Side-chain changes in a minibinder against adenine phosphoribosyltransferase

The site on this adenine phosphoribosyltransferase, from Actinomycetota, posed a mixed chemical problem. An exposed strand offered backbone hydrogen bonds, while the surrounding surface placed aliphatic and aromatic side chains close to charged ones. A binder had to cover the nonpolar groups without cutting the polar ones off from water or another partner.

Target sequence: MITLDDFDTFPDFPVPGVLFYDIAPILASPALFRAACDALTPPPGEGVDLIAGVDARGFIFAPVIAQDLGLGMTMVRKKGKMPGELLQADATIEYGSSELTLNPQGIEGKRVLVIDDVLATGGTALAVADLLERAGAASVQFGFLLEIGALPGREVLAGHLVHSALVV

Starting binder, 69 residues: GGGFIILRVPKDYIEDFAKFLGISLEDLLNAKADESYRGWMNARIIYVKYDPEKKTYIVIMREVDDEEQ

Modelled complex:
């Protein structure tokens, strides 16, 4: 599994005394990148028909997982970034809300794995689940690179499977 | 730009770090800061926890996406 010990560290950055944890080795190391993608993927027997990547950092991992599983992917993006007849939901975040959109075409009856970079309070993830369920998804699971264990995100997503590469 | 930023900030430097970010210490420790970035990052603080064993704060920030991509 991935831990903070797998990060490179840079002392005195951005200012003296501060230790910066660099995620770049997770992406640049074939072994660590493979481990991250595996951690976001449900175990065999947990069926998935479609990958949904969340704008923008879910787009780093979602295509890899889709290719590994022989699946396509769909995008969840902020309002105004996609044309068409879109579903919309508001995500509650620490400092306000963000409007997320989804093209519902091709989602009916699909078991969807949602890929994003961080699970904090769960507001974004709930909005994505809402969009997918309204589009007719048969089930929704989540994969996150980083989970903040002290925040309520996992509890907020109770009722959905949640896979995390790193819990801090 | 990345997605999240993880920092470890010694207790003795946490006030200087708040000043670097351009926010009050109270706002930093409560993770309620707006993007008060002194040219370093366009990011928001989403979690701060004190680690008494190491006498440091763990600070997690999330980069703010540019709406015009």
């Amino acid at each position: 599994m991935i831990t903070l010990d797998d990060f490179d560290t840079f002392p005195d950055f951005p200012v003296p005394g501060v230790l910066f944890y660099d995620i770049a080795p997770i992406l640049a190391s074939p072994a660590l990148f493979r481990a991250a993608c595996d951690a976001l993927t449900p175990p065999p027997g947990e069926g998935v028909d479609l990958i949904a990547g969340v704008d923008a950092r879910g787009f780093i991992f979602a295509p890899v997982i889709a290719q590994d599983l022989g699946l396509g992917m769909t995008m969840v993006r902020k309002k105004g970034k996609m044309p068409g007849e879109l579903l919309q939901a508001d995500a509650t975040i620490e400092y306000g809300s963000s409007e997320l959109t989804l093209n519902p075409q091709g989602i009916e009856g699909k078991r969807v794995l949602v890929i994003d970079d961080v699970l904090a309070t769960g507001g974004t993830a709930l909005a994505v689940a809402d969009l997918l369920e309204r589009a007719g998804a048969a089930s929704v699971q989540f994969g996150f690179l980083l989970e903040i264990g002290a925040l309520p995100g996992r509890e907020v997503l109770a009722g959905h499977l949640v896979h995390s590469a790193l819990v801090v | 730009g990345g997605g999240f930023i993880i920092l470890r900030v010694p207790k003795d430097y946490i006030e200087d770090f708040a000043k670097f970010l351009g926010i009050s210490l109270e706002d930093l420790l409560n993770a309620k800061a707006d993007e008060s970035y002194r040219g370093w990052m366009n990011a928001r603080i989403i979690y701060v926890k004190y680690d008494p064993e190491k006498k440091t704060y763990i600070v997690i920030m999330r980069e703010v996406d540019d709406e015009e991509q």

All structures were computer models, and the effects on binding were predicted from them rather than measured. In the starting design, the binder's first strand paired with the target at Leu19 and Tyr21, and its first helix lay against the target from Pro14 to Val18. Its second and third strands covered the region around target Ile148. Each trial made one change to the incumbent, the best design up to that point.

1. I45P put a proline into the binder's second strand, where the backbone of Ile45 had been hydrogen-bonded to target Tyr95. Once it was introduced, the predicted interaction strengthened, and the variant became the incumbent. Pro45 had no consistent contact with the target. Tyr95 also lost its hydrogen bonds to the backbone of binder Ala31 and Ala33, along with its packing against binder Arg44. These losses did not explain the gain. Proline restricts the backbone and may have favored a different local shape.

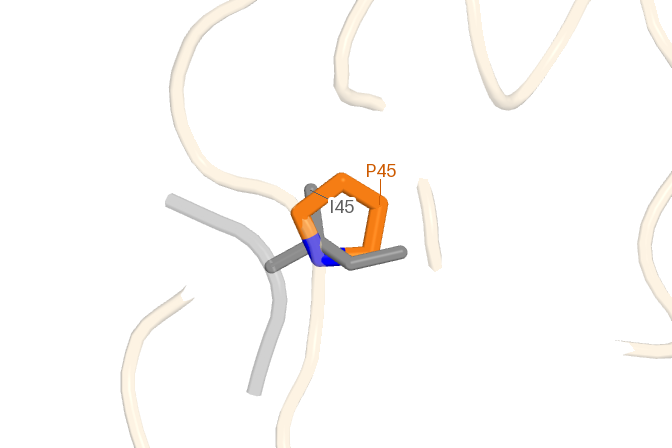
I45P, with the old side chain in gray and the new one in orange; target residues, blue in the close-ups, are too distant to be drawn here. Throughout, dashed lines are the polar contacts of just the one model drawn; some don't hold up in repeat predictions, and the text doesn't count them.

2. F4Y added a hydroxyl to binder Phe4, a first-strand residue whose ring had rested against target Val118, Leu145 and Leu146. Swapped into the incumbent, the change severely impaired predicted binding and was dropped. The variant could not be placed reliably on the target, so its contacts were unknown. A plausible cause was that the hydroxyl had to shed water in a largely nonpolar pocket without finding a well-aligned partner.

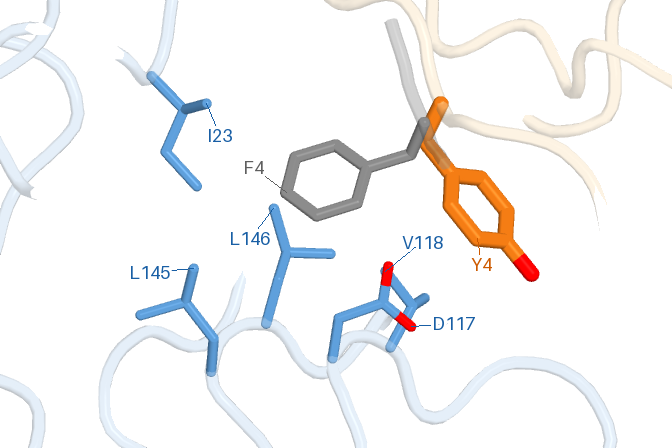
F4Y, shown with target Ile23, Asp117, Val118, Leu145 and Leu146.

3. F4K replaced the same ring, packed on target Val118, Leu145 and Leu146, with a flexible chain ending in a positive charge. Predicted affinity went sharply down, and Phe4 stayed. Again no trustworthy arrangement of the complex emerged. Lysine probably gave up the broad packing surface of the ring while bringing a charge that was costly to bury among aliphatic side chains.

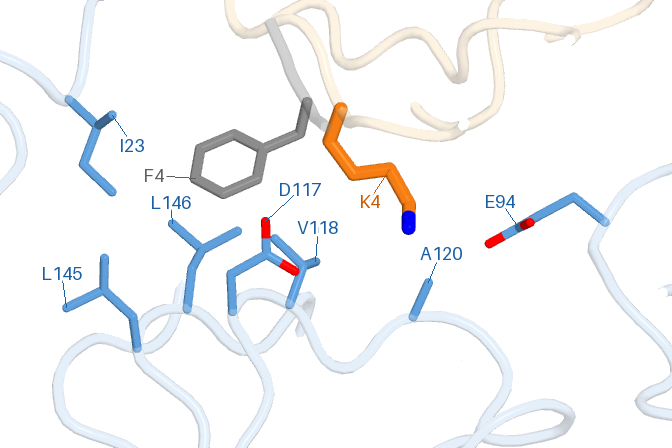
F4K, shown with target Ile23, Glu94, Asp117, Val118, Leu145 and Leu146.

4. I60M exchanged a branched side chain for a longer, unbranched one in the binder's third strand, where Ile60 had touched target Leu146, Ile148 and Val168. With methionine in place, the modelled interaction weakened, and the incumbent stood. The complex was too uncertain for new contacts to be assigned. Both residues are hydrophobic, which pointed to shape as the cause: isoleucine suits a strand and has less freedom to lose on packing.

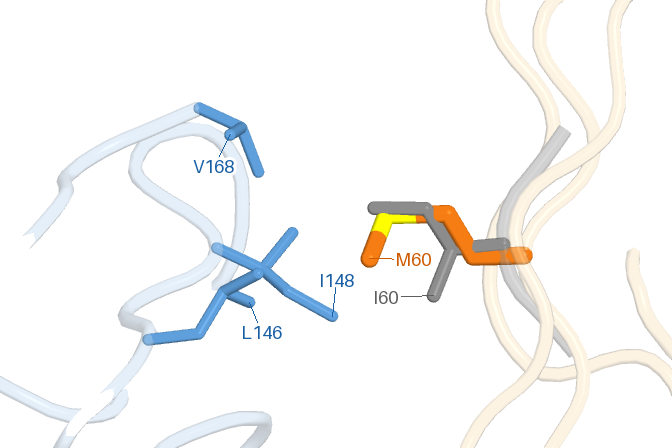
I60M beside target Leu146, Ile148 and Val168.

5. D65E lengthened an acidic side chain in the loop near the binder's C terminus, where Asp65 had formed a salt bridge with target Lys78. The change did not appreciably alter predicted binding and was not kept. Glu65 lacked that bridge and sat near the like charge of target Asp55. Elsewhere, binder Glu35 came to rest on target Tyr95, and binder Arg8 stopped packing on target Tyr21. Either these shifts offset one another or none mattered much.

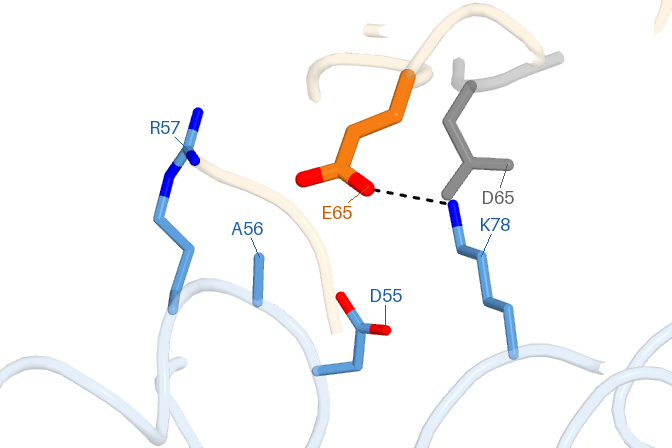
D65E with target Asp55, Ala56, Arg57 and Lys78.

6. D65Y put a neutral aromatic residue in place of the same aspartate, the salt-bridge partner of target Lys78. Computed affinity was essentially flat, so Asp65 remained. Tyr65 packed on Lys78 and hydrogen-bonded to the backbone of target Asp55. Since aspartate, glutamate and tyrosine fared alike with different contacts, this loop position probably contributed little. Salt bridges open to water often have only a small net value.

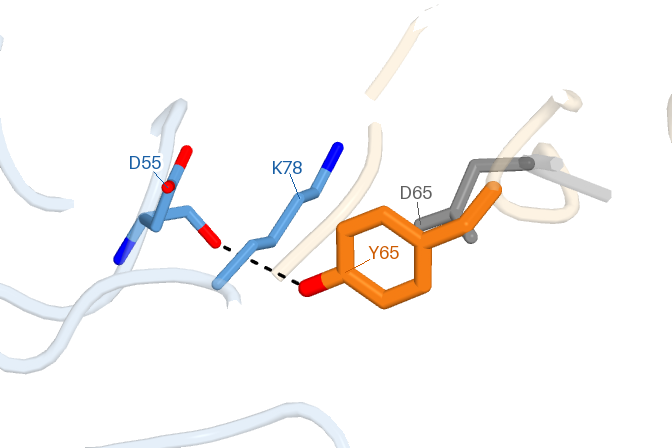
D65Y with target Asp55 and Lys78.

7. F4W enlarged the binder's ring at position 4, where phenylalanine had contacted target Val118, Leu145 and Leu146. Once tryptophan was introduced, the predicted interaction weakened, and the change was set aside. Trp4 kept those neighbors, also reached target Phe7, Ile23 and Asp117, and formed a hydrogen bond with Asp117. The wider reach brought no net benefit. The indole may have crowded the pocket, or its hydrogen bond may not have repaid the cost of shielding the aspartate from water.

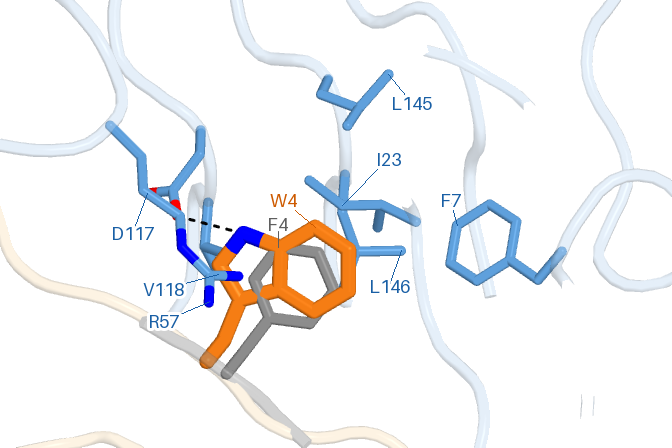
F4W among target Phe7, Ile23, Asp117, Val118, Leu145 and Leu146.

8. Y47F removed the hydroxyl from binder Tyr47, a second-strand residue that had lain against target Ile148, Ala150 and Leu151. Swapped into the incumbent, the change left predicted binding about where it was, and it was not carried forward. Phe47 packed on the same target residues. This suggested that the ring did the work on this nonpolar patch and that the hydroxyl was dispensable.

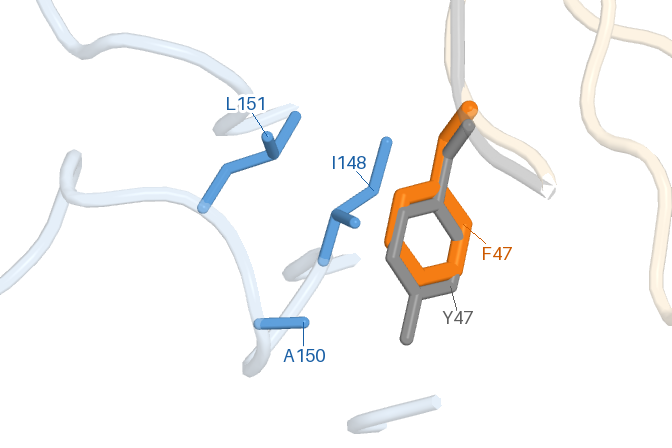
Y47F beside target Ile148, Ala150 and Leu151.

9. F4M substituted a slender, flexible hydrophobic side chain for the binder ring that had met target Val118, Leu145 and Leu146. Predicted affinity went down, and the incumbent was unchanged. Met4 still touched Val118 and Leu146 but no longer reached Leu145. Taken with the tyrosine, lysine and tryptophan variants, this implied that the pocket favored the size, flat shape and wholly nonpolar surface of a phenyl ring.

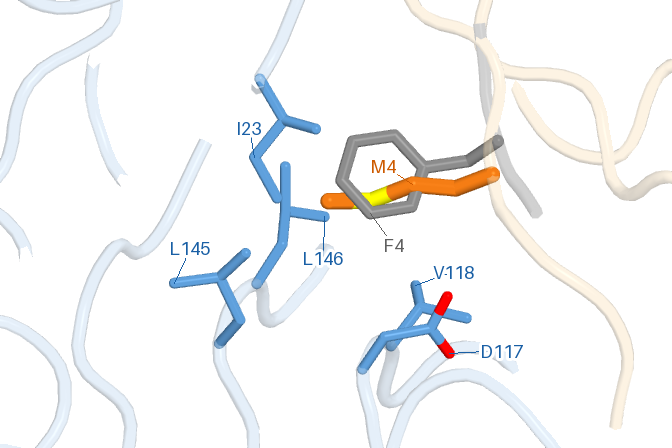
F4M among target Ile23, Asp117, Val118, Leu145 and Leu146.

10. I6F introduced a ring further along the binder's first strand. Ile6 had packed on target Leu4, Phe7 and Tyr21 and shared a backbone hydrogen bond with Tyr21. With the change in place, the modelled interaction weakened, so Ile6 was retained. Phe6 preserved the backbone bond and the packing on Leu4 and Tyr21, but traded target Phe7 for Val168. Binder Ile46 also lost contact with target Ile148. The bulkier side chain seemed to settle differently and disturb the neighboring packing.

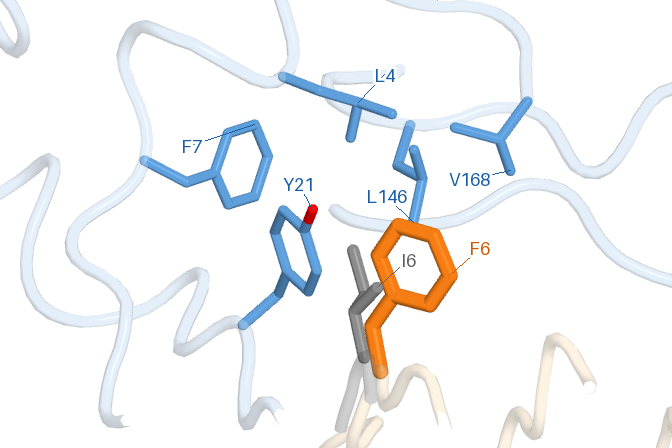
I6F with target Leu4, Phe7, Tyr21, Leu146 and Val168.

11. P10K replaced the proline at the end of the binder's first strand, which had rested on target Gly17. The change greatly boosted predicted binding and joined I45P in the incumbent. Lys10 still packed on Gly17 and now formed a backbone-to-backbone hydrogen bond with it. Elsewhere, binder Arg44 regained target Tyr95, binder Ile46 packed on target Glu94, and binder Arg62 formed a salt bridge with Glu94, while binder Trp40 lost target Phe13. Proline has no backbone NH to donate, so replacing it probably let the strand pairing extend. No other residue was tried here, which left the role of the lysine side chain itself unresolved.

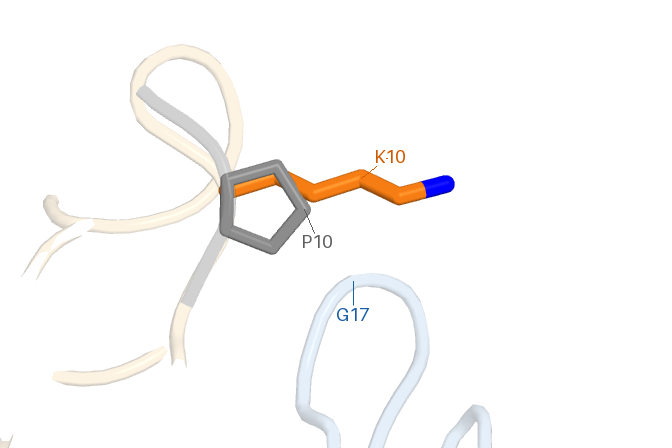
P10K next to target Gly17.

12. E68N shortened and neutralized a side chain in the binder's tail, where Glu68 had packed against target Lys78 and formed a salt bridge with it. Expected affinity stayed roughly level, and the change was not adopted. Asn68 made no lasting contact with the target. As at position 65, pairing with Lys78 appeared to be worth little, perhaps because the tail was mobile and exposed to water.

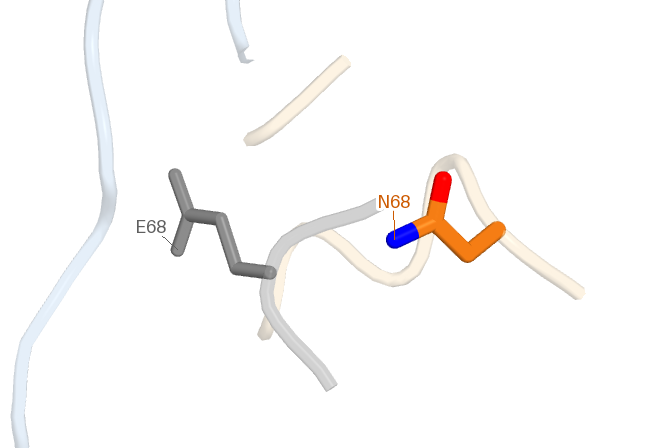
E68N, with the old binder overlaid on the new pose and no target residue near enough to be drawn.

13. I60M was applied to the incumbent that now carried Lys10, in which binder Ile60 still contacted target Leu146, Ile148 and Val168. Once it was introduced, the predicted interaction weakened, and isoleucine was kept. Met60 touched the same target residues, but binder Arg44 left target Tyr95, and target Glu94 lost both its packing with binder Ile46 and its salt bridge with binder Arg62. Methionine had now been disfavored in both backgrounds. Its extra length may have shifted how the binder's sheet sat on the target.

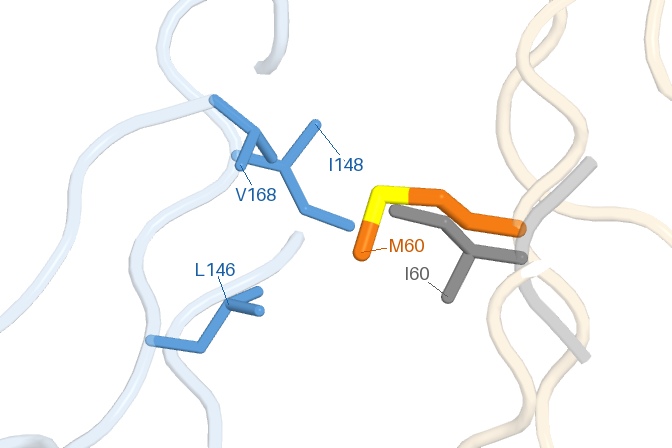
I60M in the Lys10 background, with target Leu146, Ile148 and Val168.

14. R8E reversed a charge in the binder's first strand. Arg8 had paired through its backbone with target Leu19, and had both packed on and hydrogen-bonded to target Tyr21. Swapped into the incumbent, the change boosted predicted binding and was carried forward. Glu8 made the same kinds of contact with the same partners, and binder Arg62 gained packing on target Val118. The local contacts did not account for the improvement. A better charge balance along a strand that now held Lys10 was one untested possibility.

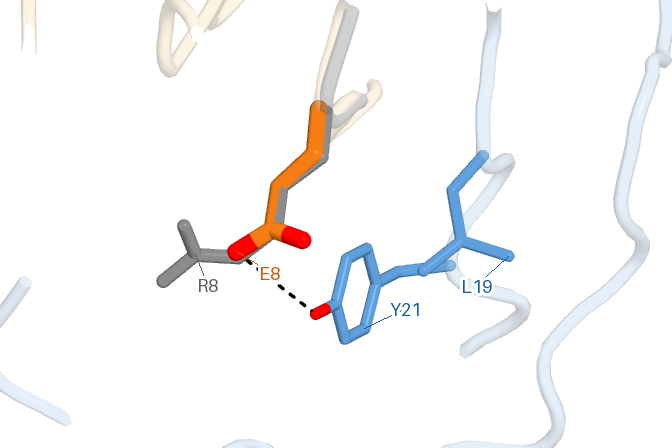
R8E beside target Leu19 and Tyr21.

15. E68N was tried in the Glu8 background, where binder Glu68 had only grazed target Lys81. Predicted affinity was close to flat, and the incumbent stayed as it was. Asn68 leaned on target Lys78, while binder Arg62 lost its contact with target Val118. The tail had changed partners from model to model with little consequence, which supported reading it as peripheral.

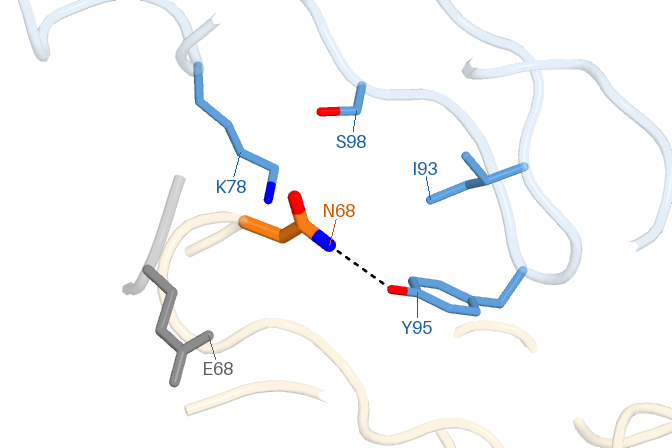
E68N, with the old binder overlaid on the new pose, near target Lys78, Ile93, Tyr95 and Ser98.

16. V9E placed a carboxylate in the binder's first strand, where Val9 had packed against target Val18. With glutamate there, the predicted interaction weakened drastically, and the change was discarded. No dependable model of the complex was obtained. Side chains alternate between the faces of a strand, so position 9 pointed away from the face on which Glu8 was accommodated. The new charge was probably forced into the nonpolar cluster where binder Leu7 and Phe17 also met target Val18.

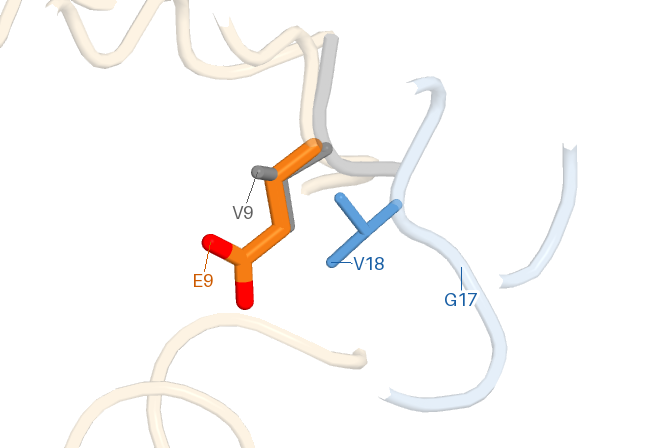
V9E next to target Gly17 and Val18.

The best design overall was the incumbent from trial 14, I45P/P10K/R8E. It was predicted to bind far better than the starting design, and its interface was modelled with confidence.

Final binder: GGGFIILEVKKDYIEDFAKFLGISLEDLLNAKADESYRGWMNARPIYVKYDPEKKTYIVIMREVDDEEQ

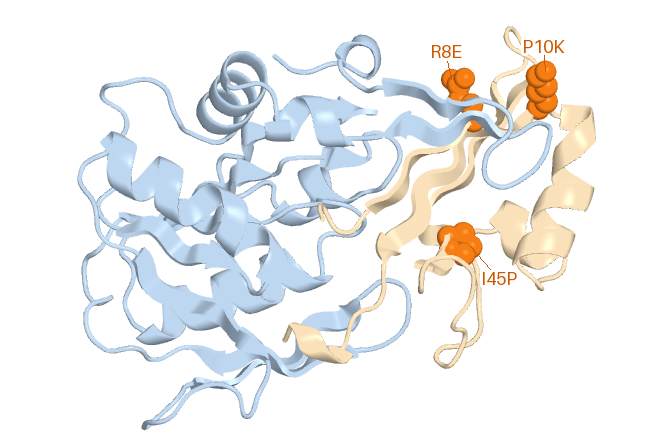
The whole final complex, with the target in pale blue, the binder in pale orange and the side chains of I45P/P10K/R8E as orange spheres.

Against this target, the predictions favored a binder whose first strand paired with the target backbone at Tyr21, Leu19 and Gly17, through binder positions 6, 8 and 10. Lysine was much preferred to proline at position 10, probably for its backbone NH, and glutamate was preferred to arginine at position 8. Proline was favored over isoleucine at position 45, for reasons the contacts did not reveal.

Around that pairing, the models favored closely fitted nonpolar side chains on the binder: Phe4 against target Val118, Leu145 and Leu146, Ile6 against Leu4, Phe7 and Tyr21, Val9 against Val18, and Ile60 against Ile148 and Val168. Tyrosine and phenylalanine served about equally at position 47. Binder Tyr13, Phe17, Phe20 and Trp40 covered the target loop around Pro14, and binder Arg62 paired with target Glu94, though none of these was varied. The changes to avoid, as predicted, were above all a hydroxyl or positive charge at position 4 and a negative charge at position 9, followed by larger rings at 4 or 6 and methionine at 4 or 60. The changes tried at tail positions 65 and 68 made little predicted difference.